# Nanobody replacements at the interface with a DUF1579 protein

The target was a DUF1579 domain-containing protein from Chloroflexota, possibly just one domain of it. The site combined a strand, nearby loops and helices from both ends of the chain.

Target sequence: MSTAEKHAALFAGRWVGETQGYDAPAHIWEITQNGPNLAIDTRWEGESRSMRLHATALADEPAIMLGETKAVLVGAQHFVIRGWDTNDTRGGVGPHYDVVFARPGLAELQSAAMWEAFNAANPLADE

Starting nanobody: QVQLQESGGGLVQPGGSLRLSCAASGTILEYSIMGWYRQAPGKERELVASIVDEDTTVYAESVEGRFTISRDNVKNTLYLQMNSLKPEDTAMYYCRDAFSDSWGQGTQVTVSS

Computed backbone of the complex, before any changes:
């Protein structure tokens, strides 16, 4: 099993994403692995309609690519997406969002603590 | 900013063993995914092993079963135990903290008869 396949396996299953800086519904992601590739069924909490995204795991780090956007694993229980523009194709301009994903059942305080530590270690000086 | 310093490299015969250490200073590690990478002359740097948490590790196929990654969170130290070394393991070995995208300076491992 390649390192890309092993990294993809770390993302499989269910995740709950919280958009940072906005009072918005959670992202509900169900991720299914096929080798190094991932199918992501995504919906907003409280809504039944879902969409499908596709991602590919990287060999050299525990991360997956959604198009040009990188999602980075942070321990076994979180991953983060910085600067995700979910609306960029609707005219090429839109806000970018940071989203923190956690395994279901983690307390909000655990995810907030992780996010604070991540930002401290990865300052945004030139973003 | 995390500072990383590798040690433990050297010259060893095929079949021998070495243990690499990576001492970390600064903000660490509870959330960190740390890893060992290597680069042989004329080749791209490649992942050797990473540790996600106590129970989750990833190894390159070429080293699986021979190398073991571990860390000591009290000492803020990442380890790579390398057994059954082969000439193709010859490379500069680097420690990385993926959480902060920090790298050490590297330690040379040379496996030669």

All structures and binding changes here were predicted by computer, and none was observed experimentally.

At the start, binder I33 and V52 lay against the target's L73–A76 stretch, while binder Y31 and F99 bridged target V74 and the C-terminal helix. Binder V58 and E64 met the N-terminal helix, and binder R96 paired with target E61. Each variant was built on and compared with the baseline, meaning the best design so far. Replacements always refer to the binder.

## The CDRs and the flanking helices

Y31A with D53P ranked far lower. Binder Y31 had rested on target V74, M114 and A117, while D53 had grazed target A76. The variant could not be placed reliably. Alanine removes the ring and proline restricts the backbone, so either could have been responsible.

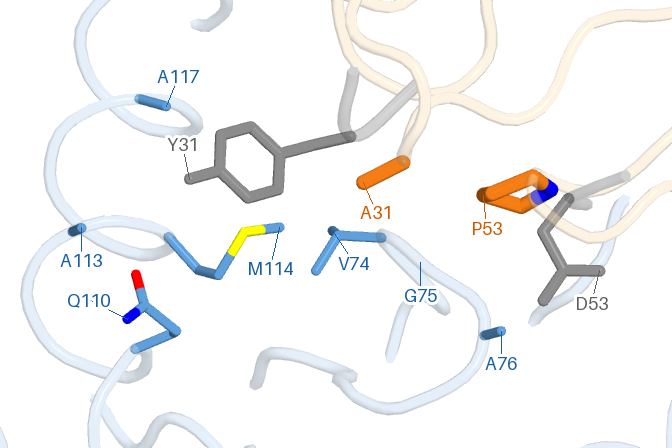
Y31A and D53P near target V74, A76 and M114, with old side chains gray, new ones orange and target residues blue. The close-ups each come from a single predicted structure, whose polar contacts are dashed; the text counts only contacts that most of the models share.

V58Y plus R96H also ranked far lower, with no dependable pose. Tyrosine may have been too bulky where valine had met target K6 and H7. Histidine, shorter than arginine and mostly neutral, was unlikely to preserve the salt bridge to target E61.

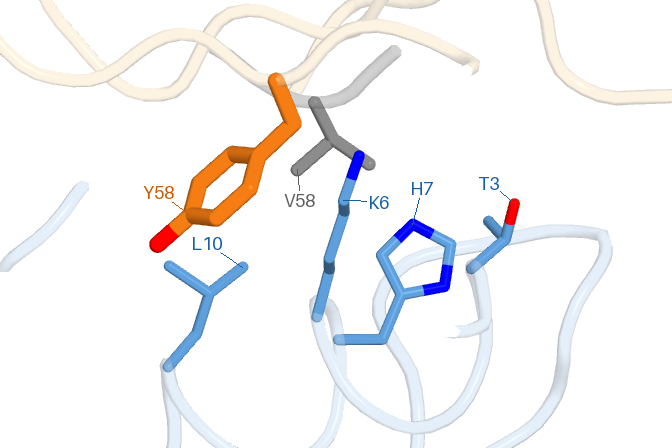
V58Y beside target T3, K6, H7 and L10.

Combining D53L and S100R sent the design far down the ranking. Both positions had been marginal, and now leucine reached target M114 and arginine target P123. However, the pose shifted, separating binder Y31, I33 and V52 from target M114, L73 and A76, respectively. The new contacts apparently did not make up for that packing.

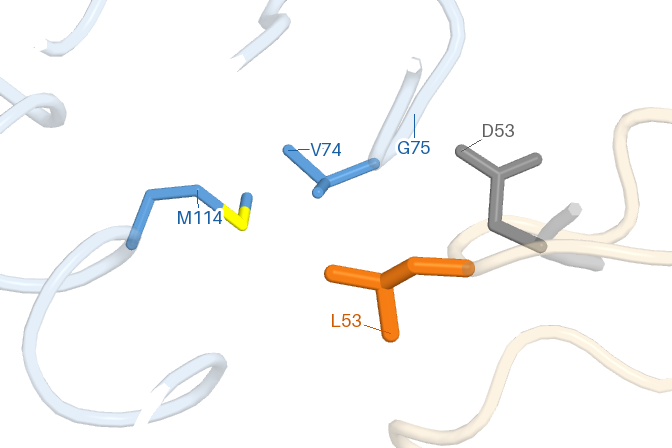
D53L near target V74, G75 and M114, with the old binder laid onto the new pose.

A variant carrying Y31F, D53S, V58S and S100D ranked much lower. It removed the hydroxyl from the ring near target M114 and put a small polar group where valine had met the N-terminal helix. Without a trustworthy pose, the cause stayed unclear.

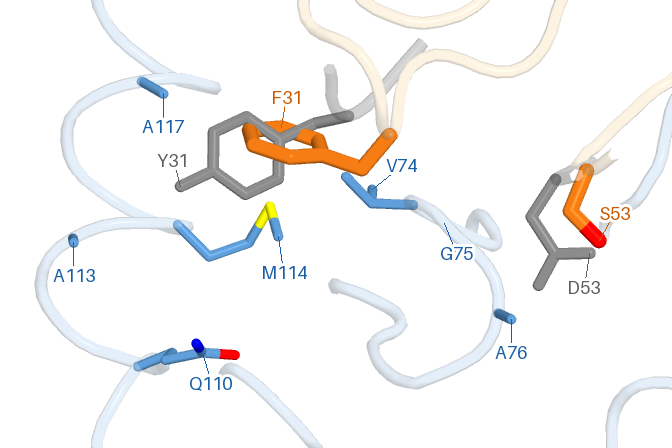
Y31F and D53S near target V74, A76, M114 and A117.

Y31G, Y59F, R96K and S100R together ranked lower. Glycine gave up the tyrosine's packing and only brushed target G75 and A76, and lysine lost the salt bridge to target E61 despite keeping the charge. Binder F59 retained its hydrogen bond to target K6, which used the binder's backbone, and binder R100 stayed peripheral.

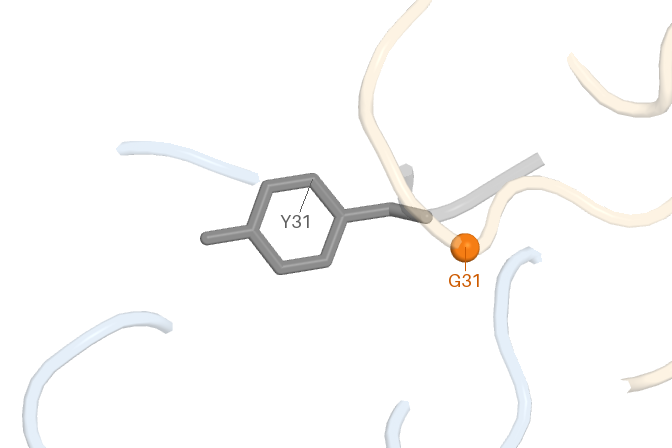
Y31G, with the old binder laid onto the new pose and no target residue close enough to draw.

Pairing Y31F with V58R ranked far lower and left the binding mode unresolved. Arginine would have brought positive charge close to target K6, where valine had offered a compact nonpolar surface. Repulsion was plausible, though the missing tyrosine hydroxyl could also have mattered.

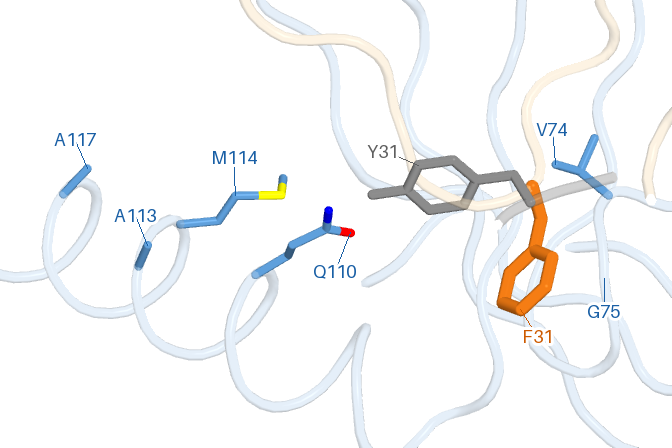
Y31F beside target V74, M114 and A117.

The ranking also fell steeply with Y31R, D53V, V58S and S100Y. No reliable complex emerged. Two of the binder's packing residues, Y31 and V58, had become charged or small and polar, which may have weakened the fit against both target helices at once.

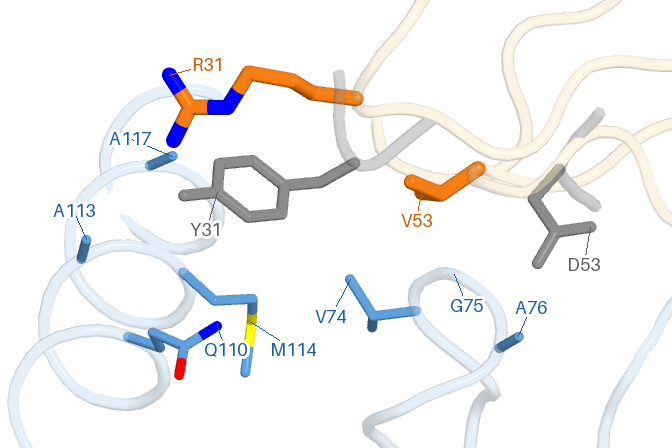
Y31R and D53V near target V74, A76 and M114, with the variant laid onto the earlier design's pose.

Y31R with F99H ranked lower. Arginine found no lasting partner in place of the tyrosine's contacts. Histidine still lay against target V74, added a hydrogen bond to its backbone and kept the backbone bond to target N122, but it lost phenylalanine's packing on target A117, F118 and A121. Reduced coverage of that hydrophobic helix face was the likely cost.

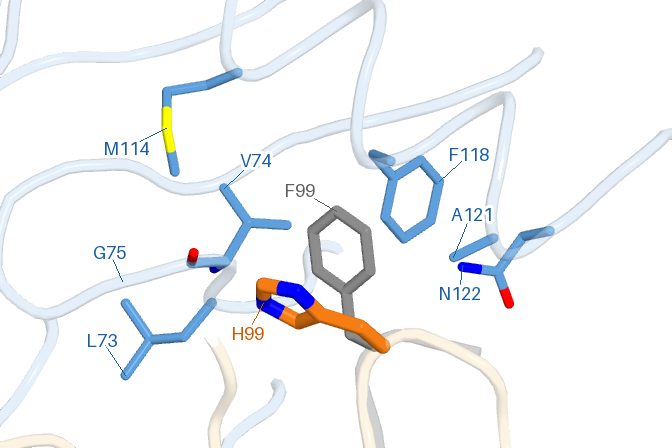
F99H among target V74, F118, A121 and N122.

## The central strand and its neighboring loop

E30R, I33V, T57K and S100Y ranked far lower as a set. Valine, a carbon smaller than isoleucine, kept target P62 but no longer reached target L73 and G75. Binder positions 30 and 57 made no stable contact before or after, and Y100 gained packing on target A121. The loss at the strand seemed the likeliest explanation in this pose.

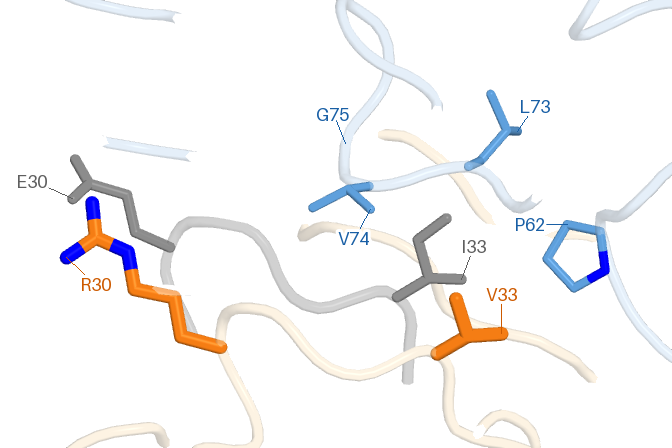
I33V and E30R, with target P62, L73, V74 and G75.

With S50Y, V52G, D53Q and S100Q, the design ranked much lower and had no credible pose. Glycine removed the side chain that had covered target L73, G75 and A76. Tyrosine may also have crowded the spot where serine had just reached target H7.

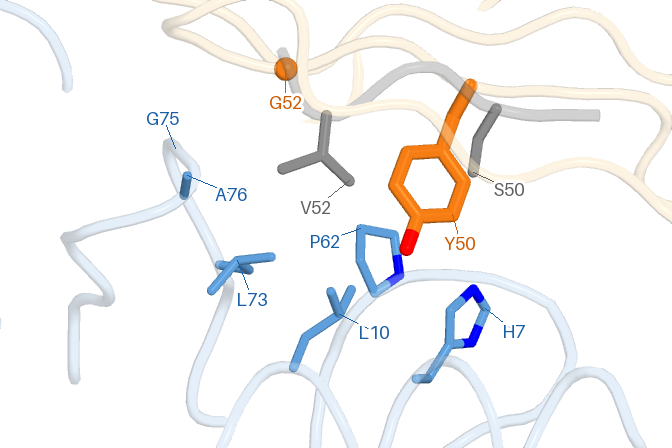
S50Y and V52G near target H7, L10, L73 and A76.

A98N with D101N ranked higher and became the baseline. Neither original residue had held a steady contact. Binder N98 now skimmed target E61 and P62, binder N101 remained free, and binder D53 settled against target A76. These small changes explained little, although removing a negative charge may have suited a site containing the acidic target residues D60 and E61.

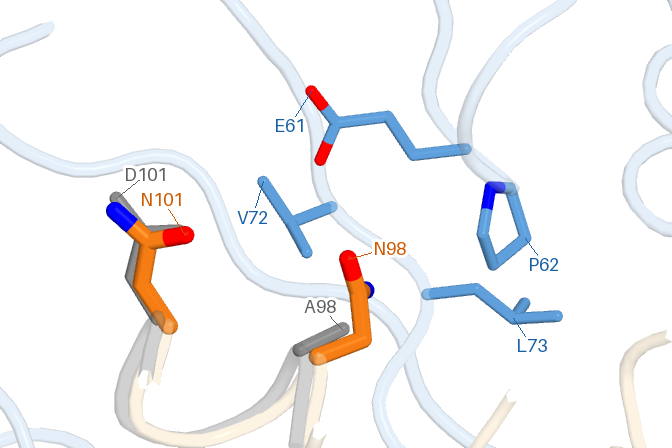
A98N and D101N, with target E61, P62, V72 and L73.

## The helix faces on either side of the strand

On this baseline, V58I plus F99K ranked far lower. Isoleucine kept target K6 and exchanged target H7 for L10. Lysine held on to target V74 and the backbone bond to N122, but lost the ring's contacts with target A117, F118 and A121. Binder Y31 also left target M114, suggesting that the trouble lay at the C-terminal helix.

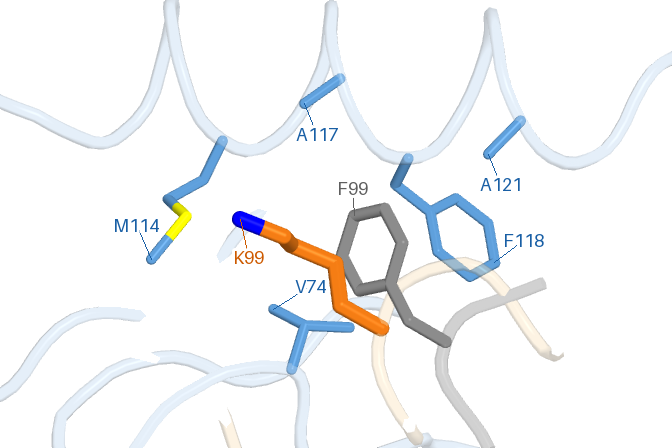
F99K beside target V74, A117, F118 and A121.

Y31L, I33Y, V58Q and S100K produced another large drop in rank. The variant's position on the target was uncertain, so its contacts could not be read. Tyrosine may have overfilled the space that isoleucine had occupied between target P62, L73 and G75, while glutamine made another packing position polar.

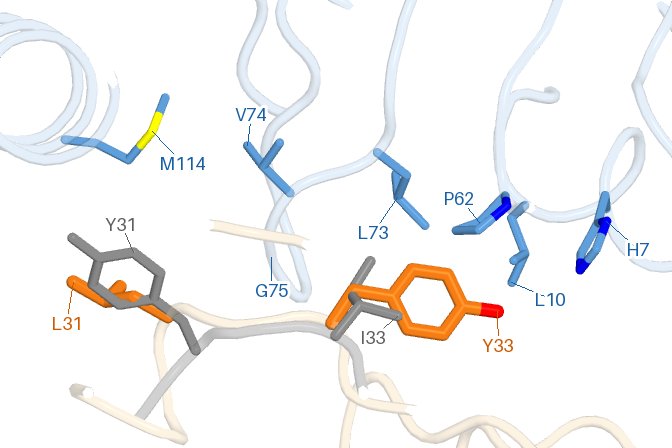
I33Y and Y31L near target P62, L73, G75 and M114.

Y31D with S100Y ranked about level with the baseline and was not kept. Aspartate lost the contact with target M114, while binder Y100 took over target A121 from binder F99, and binder I33 gained target V74. The ring at position 31 thus appeared dispensable, at least when packing was added elsewhere.

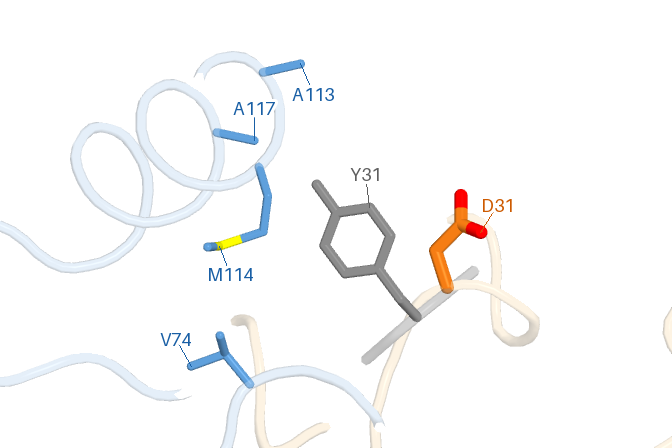
Y31D near target V74, A113, M114 and A117.

V58I with S100T ranked higher, and both were carried forward. Isoleucine again met target K6 and L10 instead of K6 and H7, plausibly a better hydrophobic match. Threonine, like serine, only grazed target A121 and N122. Binder Y31 and N98 also gained hydrogen bonds to the backbone of target G75 and L73, respectively. Neither replacement was isolated, but the result pointed to F99K as the liability in the earlier V58I pair.

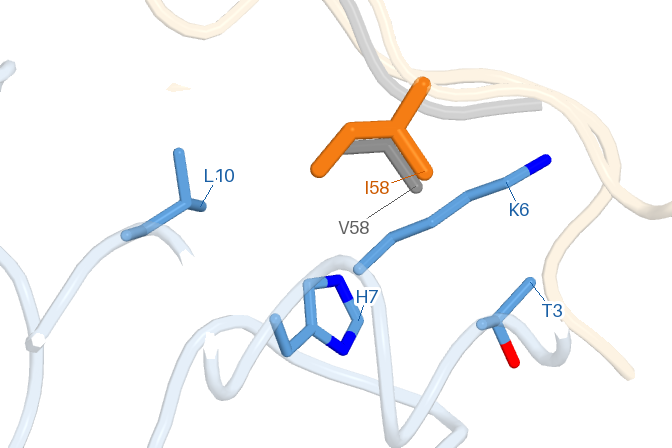
V58I beside target T3, K6, H7 and L10.

The variant with Y31H, D53I, R96Q and F99N ranked far lower and yielded no settled pose. Both aromatic residues facing target V74 and the C-terminal helix became smaller and more polar, and the charge that had paired with target E61 disappeared. Together, these probably removed too much support.

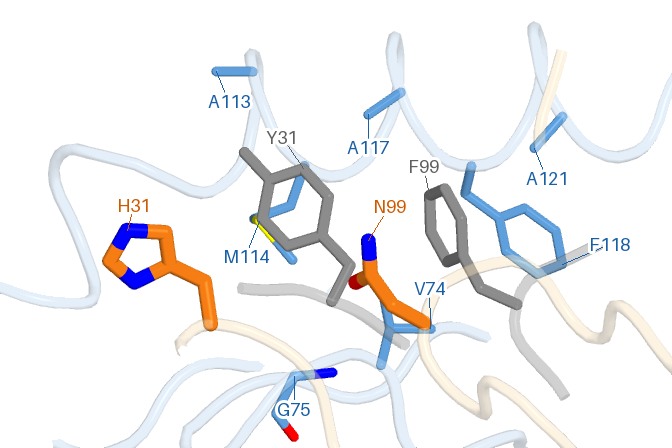
F99N and Y31H near target V74, M114, A117 and F118.

L29I plus F99K likewise ranked much lower. Binder position 29 stayed off the interface. Lysine retained target V74, A117 and N122 but lost F118 and A121, and binder Y31 came away from target V74, G75 and M114. As before, lysine seemed a poor substitute for the ring in this arrangement.

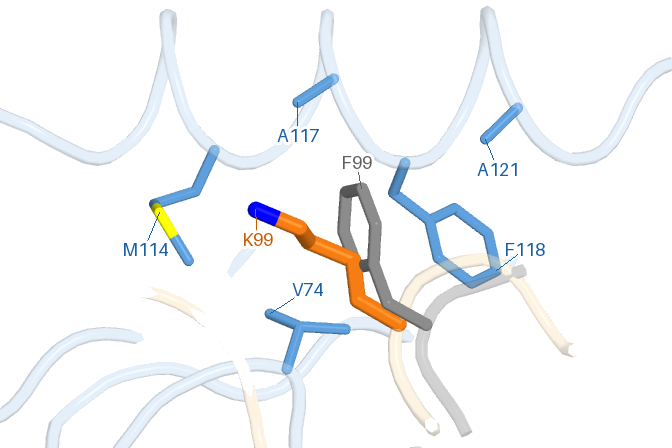
F99K with target V74, M114, A117, F118 and A121.

## The strand backbone and adjacent side chains

I33V, S50V, R96K and F99K together ranked higher and became the baseline. The pose shifted. Binder V33 left target P62 and lay along L73, V74 and G75, forming a backbone-to-backbone hydrogen bond with V74. Binder V50 covered target P62, whereas serine had lacked a steady partner. Binder K99 traded the ring's contacts for packing on target M114 and a backbone bond to F118.

The salt bridge from binder position 96 was lost, as was the hold of binder Y31 on target V74, G75 and M114. I33V, R96K and F99K had each appeared in lower-ranking variants, so their value probably depended on the combination and its new pose. No single replacement could be credited.

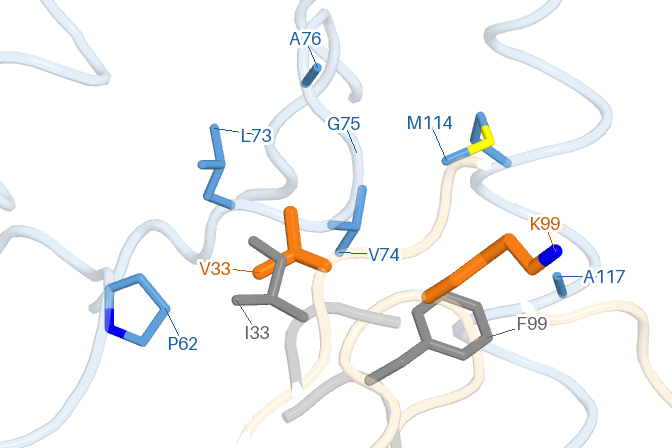
F99K and I33V near target P62, L73, V74, G75 and M114.

Y31F with V52I left the ranking essentially unchanged, and the baseline stayed. Either ring at position 31 only brushed target V74, G75 and A76, and isoleucine covered target L10, L73 and A76 just as valine had. These conservative changes apparently added nothing new.

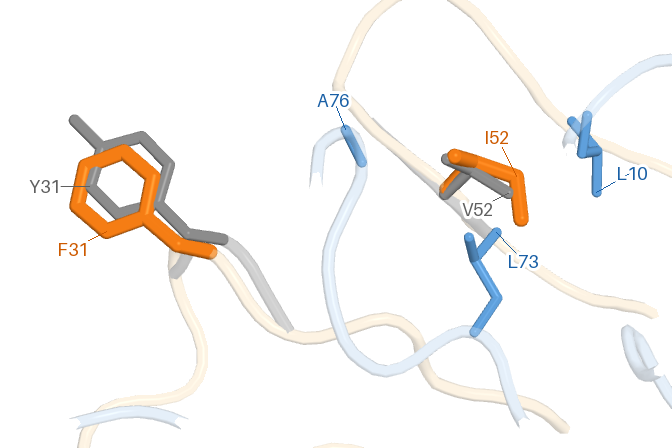
V52I and Y31F, with target L10, L73 and A76.

## The interface as a whole

The best design carried I33V, S50V, V58I, R96K, A98N, F99K, S100T and D101N. It ranked far higher than the starting nanobody, and its interface was predicted with confidence.

Final sequence: QVQLQESGGGLVQPGGSLRLSCAASGTILEYSVMGWYRQAPGKERELVAVIVDEDTTIYAESVEGRFTISRDNVKNTLYLQMNSLKPEDTAMYYCKDNKTNSWGQGTQVTVSS

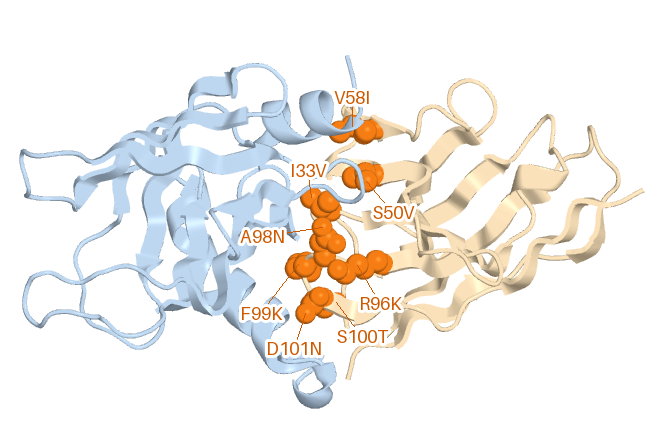
The whole final complex, with the target pale blue, the binder pale orange and side chains that differ from the start as orange spheres.

The predictions favored compact, branched hydrophobic residues at the center: binder V33 on target L73–G75, V50 on target P62, valine or isoleucine at 52 on target L10, L73 and A76, and I58 on target K6, H7 and L10. In the framework, binder L47 rested on target D60, and the acidic binder E64 paired with target K6.

In CDR3, they favored polar residues that combined packing with backbone hydrogen bonds. Binder N98 lay on target V72 and V74 and bonded to L73, binder K99 met target M114 and F118, and binder N101 met target F118 and N122. Phenylalanine was preferred at 99 in the original pose, and lysine was favored only alongside I33V, S50V and R96K.

The predictions argued against tyrosine at binder positions 33, 50 or 58, glycine at 52, polar or charged residues at 58, and replacing binder D53. Each of those came with other replacements, so they remained patterns to be wary of rather than isolated effects.